User: How does the starting nanobody sit on its target, a Campylobacterota response regulator (possibly just one domain)?

Target: MKKIAIIDDETSILDILERFLSRKNLFDIHTFENPLTALDSIQKNNYDLILCDIMMPQMNGIELVKKIREIKPTQKIIMITAFSTEDKMIECDGIGVDDYLTKPFISMRDVENKVLDAINL

Nanobody: QVQLVESGGGLVQAGGSLRLSCAASGNFSSLVMVGWYRQTPGSQRELVATIIIDSEKGAGNTNYVDSVKGRFTISGDNAKNTVYLQMSSLKPEDTAVYYCNLEDLLSYDDDDGNYWGQGTQVTVSS

Predicted starting complex, target first:
Amino acid sequence: MKKIAIIDDETSILDILERFLSRKNLFDIHTFENPLTALDSIQKNNYDLILCDIMMPQMNGIELVKKIREIKPTQKIIMITAFSTEDKMIECDGIGVDDYLTKPFISMRDVENKVLDAINL
Amino acid sequence: QVQLVESGGGLVQAGGSLRLSCAASGNFSSLVMVGWYRQTPGSQRELVATIIIDSEKGAGNTNYVDSVKGRFTISGDNAKNTVYLQMSSLKPEDTAVYYCNLEDLLSYDDDDGNYWGQGTQVTVSS
């Protein structure tokens, strides 16, 4: 029902998140390991939420979010971060993202709750 | 119903090693997160390490809190439905009751899918 894009170059993270978030049939999960492919999809589709990793080799997540904002100015976005990227969270605050998820995911229920809150479910 | 049994605790001198085991039995899905937590009297349980176990793709995606990085290793044995915590270079501050937790990531019931063991005592003497 609700359409979610997840962008992360770690395919194991994409697989875990897709399987977990799809289990209740509430979300239609679309995963992208390549940020350029994700941008193309975002241009052609309306996602209710985007989960975007910060540290990606082809295009970092901050750059990706800036490009998404050019296409979809009101897009709901949660950034996926690590402790080592706390300074990048300050930069993301300047762009105006909706929330953060910190790797490693200690509680998958907390991940789900942040997704539900961002979508207003 | 999932049951978790911890073992391997005991008394050890500082600098020593222990291996904890968490044996899982019962019905759980192909994708679980198993964690080791520890608790001292008067404190809340704190996370030590986690591992994601996929019965098809194997064990991976480990995580450690900073205070144990480089000293503790979490691993899984899918054939035995067992997760291990290898603890090395033990310090007196590692003294605690250690608990195993299993979260069934594919559980459809929000009130189900999170299980705890009864704990095993680890005591590190100076």

Model: Numbering runs sequentially along each chain, without an antibody scheme. Binder L31 and L106 rest against target R19, binder I52 against target I16, and binder L105 against target F20 and M108. Binder D54, K57, E103 and D110 form salt bridges with target R19, D15, R109 and K24, respectively. All structures and binding changes here are computed, not measured.

User: What does the binder mutation S107P do?

Model: It brings a large predicted loss. Serine's backbone hydrogen-bonds to target R23, whereas the variant has no reliable pose. Proline lacks an amide hydrogen and restricts the backbone, so it may distort CDR3.

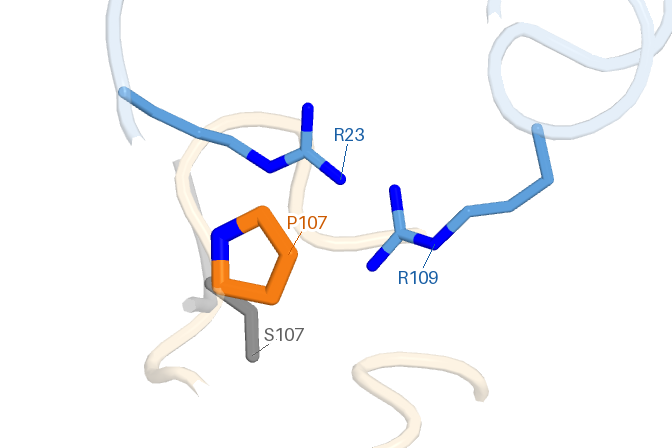
S107P overlaid on the earlier pose near target R23 and R109, with the old side chain gray, the new orange and target residues blue. Each close-up shows one of several predicted models, with close polar atoms joined by dashes; the text follows the consensus of the predictions, so the two can differ.

User: And L31G/D104N?

Model: Predicted binding is much weaker. Binder L31 lies against target R19 and binder D104 grazes target R109, but the variant cannot be placed confidently. Either lost bulk or lost charge could be responsible.

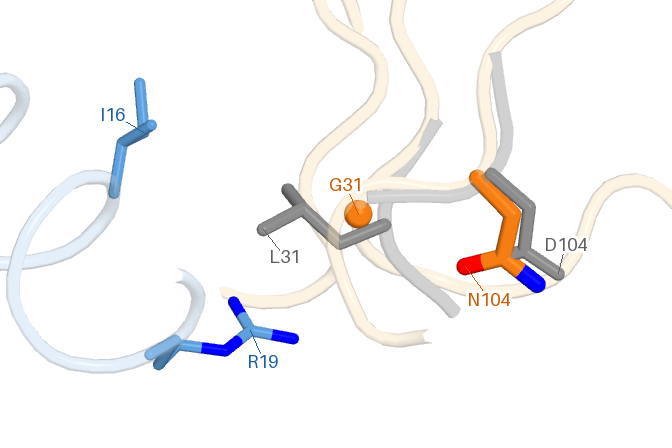
L31G/D104N superimposed on the earlier pose, with target I16 and R19.

User: How does K57D/D109Q fare?

Model: It underperforms in silico. In CDR2, a salt bridge to target D15 gives way to two neighboring negative charges, a plausible cause. Binder Q109 only brushes target R109, though its effect cannot be separated.

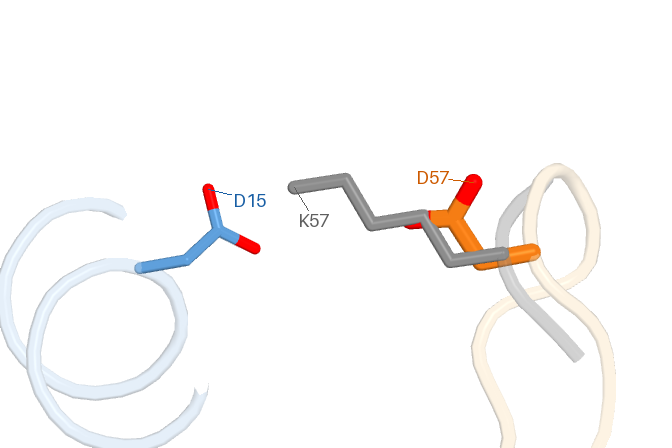
K57D beside target D15.

User: What about Y108V?

Model: The predicted effect is positive, making this the incumbent. Tyrosine hardly reaches target K24, while valine nestles against target R23 and K24. A compact side chain probably fits their hydrocarbon stems better.

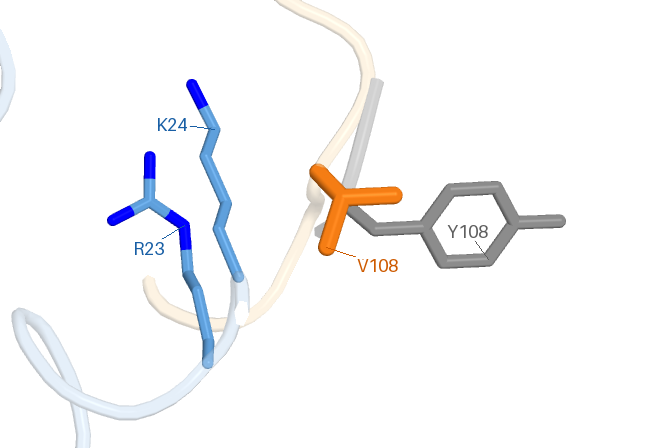
Y108V with target R23 and K24.

User: L31R/G113R?

Model: It underperforms badly in silico, and its pose is uncertain. The original residues sit by target R19 and R109, respectively, so each new arginine could meet repulsion.

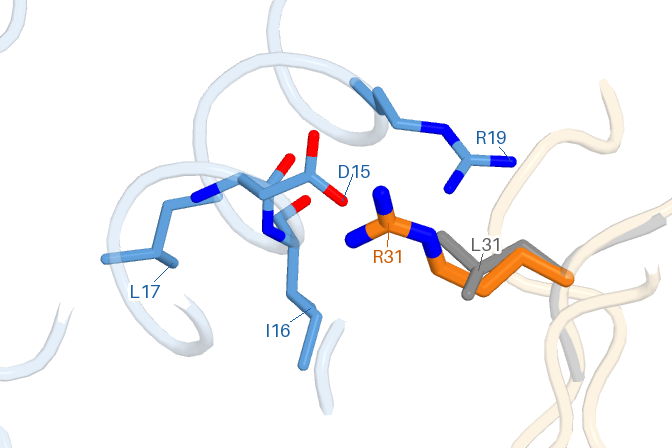
L31R overlaid on the earlier pose, with target D15, I16, L17 and R19.

User: What happens with S30A?

Model: Predicted binding is essentially unchanged, so the incumbent stays. Alanine gives up serine's hydrogen bond to target R19, suggesting that this CDR1 bond contributes little.

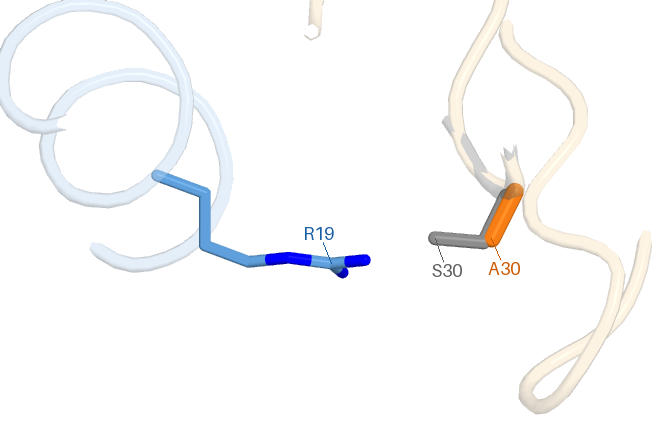
S30A near target R19.

User: And S30A/V108L?

Model: That is a predicted loss. Since S30A alone is neutral, leucine is the likely cause. It still contacts target R23, which gains a salt bridge to binder D110, and target K24. The contacts therefore don't explain the drop.

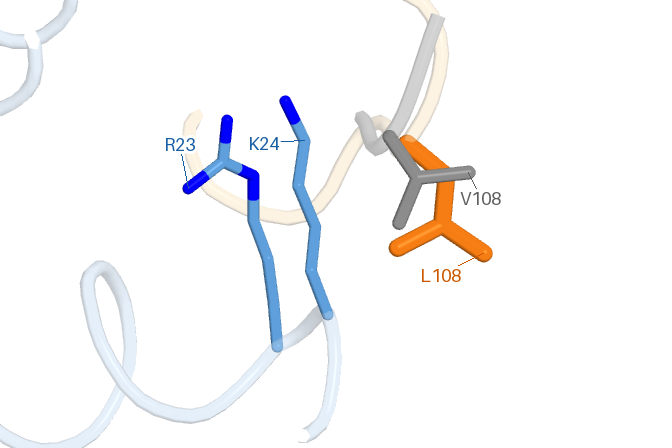
V108L against target R23 and K24.

User: What does D54Y do?

Model: It weakens predicted binding. Tyrosine hydrogen-bonds to target D15 and leans on target R19, removing a like-charge pairing with the former but also the salt bridge to the latter. The bridge is apparently worth more.

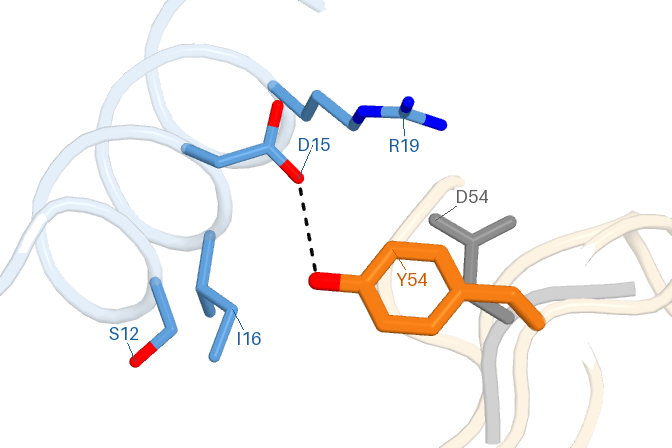
D54Y among target S12, D15, I16 and R19.

User: How about L105I?

Model: It far outperforms the incumbent in silico and replaces it. In the incumbent, leucine contacts only target M108; isoleucine engages target F20 too. Binder M33 also gains packing on target F105, and binder E103 on target S107 and R109. Branching nearer the backbone may seat CDR3 better on this hydrophobic patch.

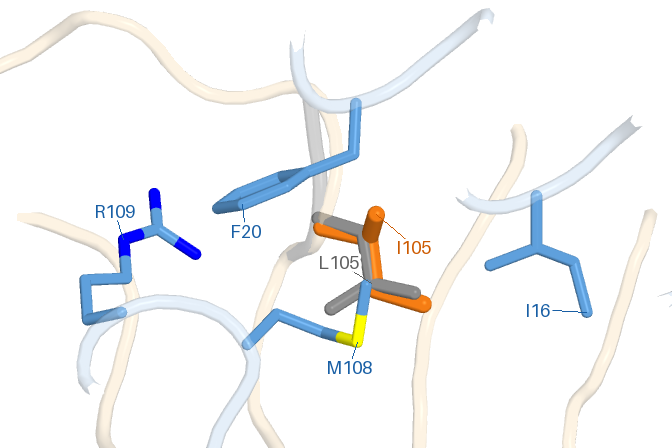
L105I with target I16, F20, M108 and R109.

User: And E56D/G113Y?

Model: A predicted gain, and both mutations carry forward. Binder position 56 makes no lasting contact either way. Tyrosine lies against target R109, which glycine scarcely reaches, while binder E103 stops packing there. Aromatic rings pair well with arginine, but neither mutation is isolated.

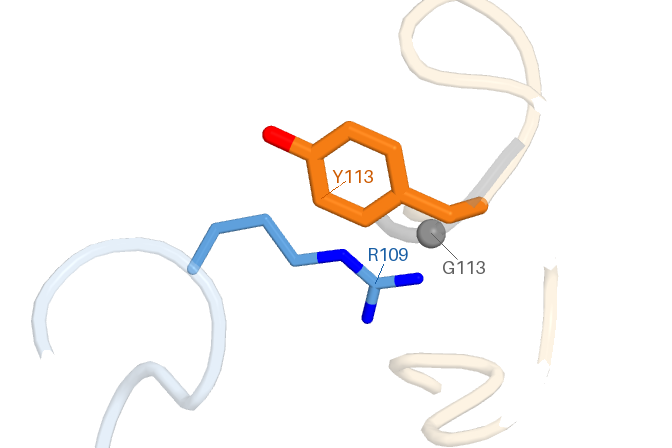
G113Y beside target R109.

User: What about S30T?

Model: The predicted effect is neutral, and the incumbent stands. Serine and threonine both merely skim target R19 here. Binder I105 gains a backbone hydrogen bond to target R109, without evident benefit.

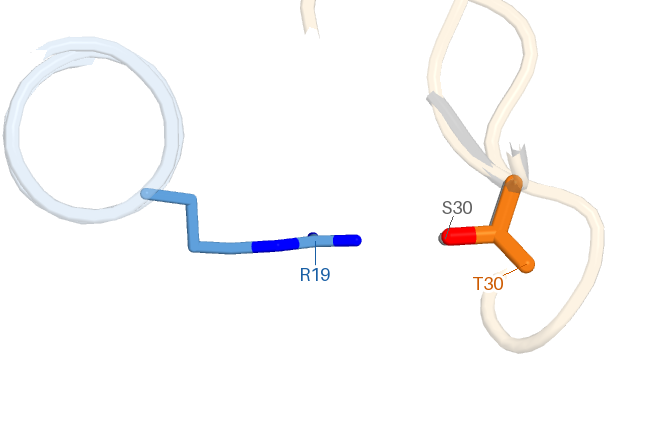
S30T near target R19.

User: How does Y113D compare?

Model: Predicted binding is weaker. Aspartate trades packing for a salt bridge with target R109, but binder E103 loses its own bridge to that arginine and binder D104 its backbone hydrogen bond. The acids may compete, whereas tyrosine complements the existing network.

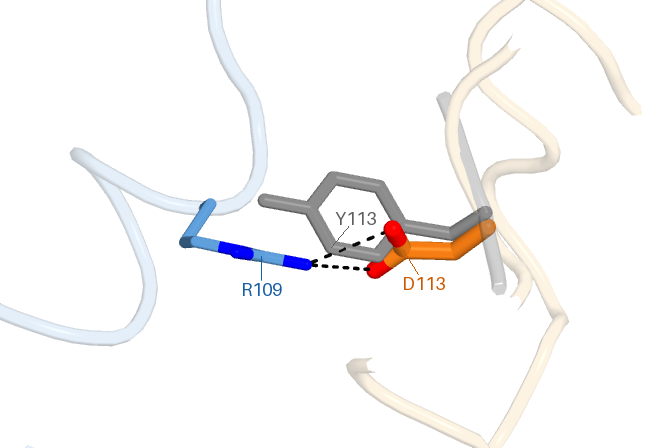
Y113D next to target R109.

User: L31W/Y113E?

Model: The predicted effect is strongly negative. Tryptophan spreads beyond target R19 to I16 and F20, while binder L106 loses its hold on target R19, perhaps through crowding. Glutamate keeps little of tyrosine's contact with target R109. Either mutation could be at fault.

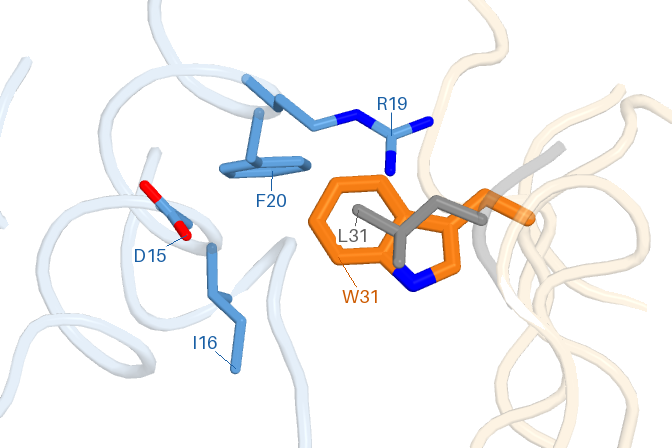
L31W among target D15, I16, R19 and F20.

User: And M33I/D104E?

Model: Predicted binding is far weaker. Methionine covers target F105 and I106, whereas isoleucine meets target M108 instead. Binder position 104 keeps its backbone hydrogen bond to target R109, but binder E103 loses its bond to that residue's backbone. Methionine's reach may matter, though the two effects are entangled.

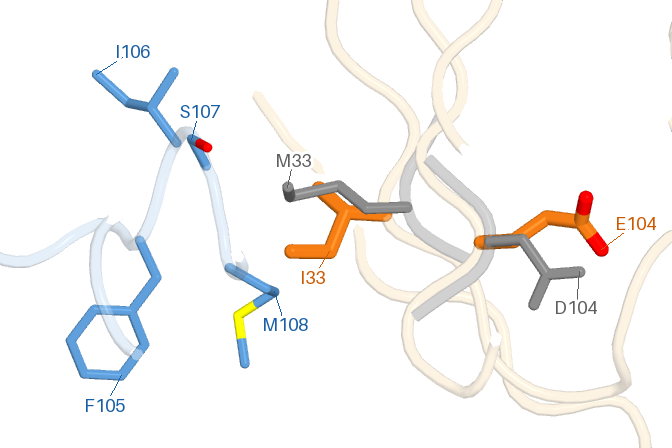
M33I/D104E with target F105, I106, S107 and M108.

User: What does S30T/L106G give?

Model: A large predicted loss. Threonine makes no stable contact, and S30T alone is neutral, which points to L106G. Glycine abandons leucine's packing on target R19, only grazes target R23 and may loosen the loop. New contacts from binder L31 and I105 to target I16 evidently don't compensate.

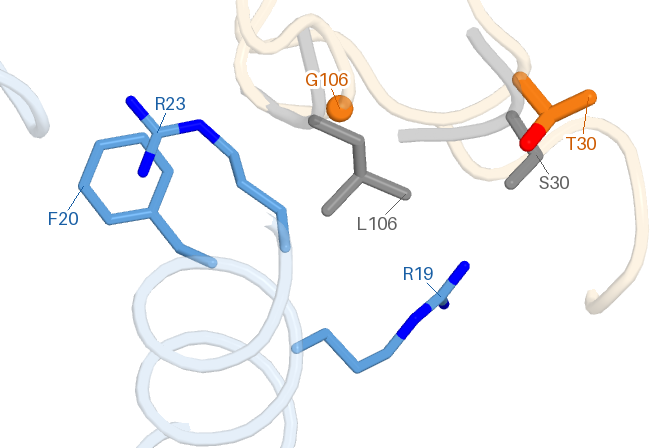
L106G/S30T with target R19, F20 and R23.

User: Which design is best overall?

Model: The one carrying E56D/L105I/Y108V/G113Y. It has a confidently modelled interface and far outperforms the start in silico.

Final sequence: QVQLVESGGGLVQAGGSLRLSCAASGNFSSLVMVGWYRQTPGSQRELVATIIIDSDKGAGNTNYVDSVKGRFTISGDNAKNTVYLQMSSLKPEDTAVYYCNLEDILSVDDDDYNYWGQGTQVTVSS

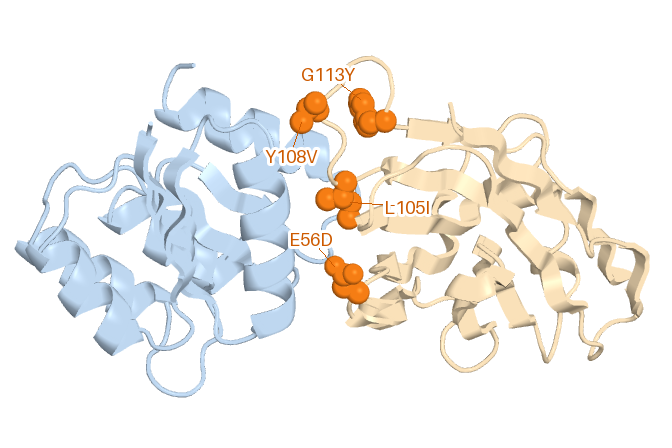
The whole final complex, target pale blue and binder pale orange, with side chains that differ from the start as orange spheres.

User: What does this target want from a binder?

Model: The predictions favor well-fitted hydrophobic side chains, especially in CDR3: isoleucine at binder 105 for target F20 and M108, leucine at binder 106 for target R19, and valine at binder 108 for target R23 and K24. Around target R109, they favor binder Y113 alongside E103. Binder D54 should keep its bridge to target R19.

Evidence from paired mutations also supports keeping binder L31 on target R19, binder M33 on target F105 and I106, and binder K57 opposite target D15. Binder position 30 tolerates alanine or threonine.

The predictions disfavor proline at binder 107, glycine at 106, larger residues at 108, acids at 113 and, less certainly, new like charges facing the target. Extra contacts alone do not ensure stronger predicted binding.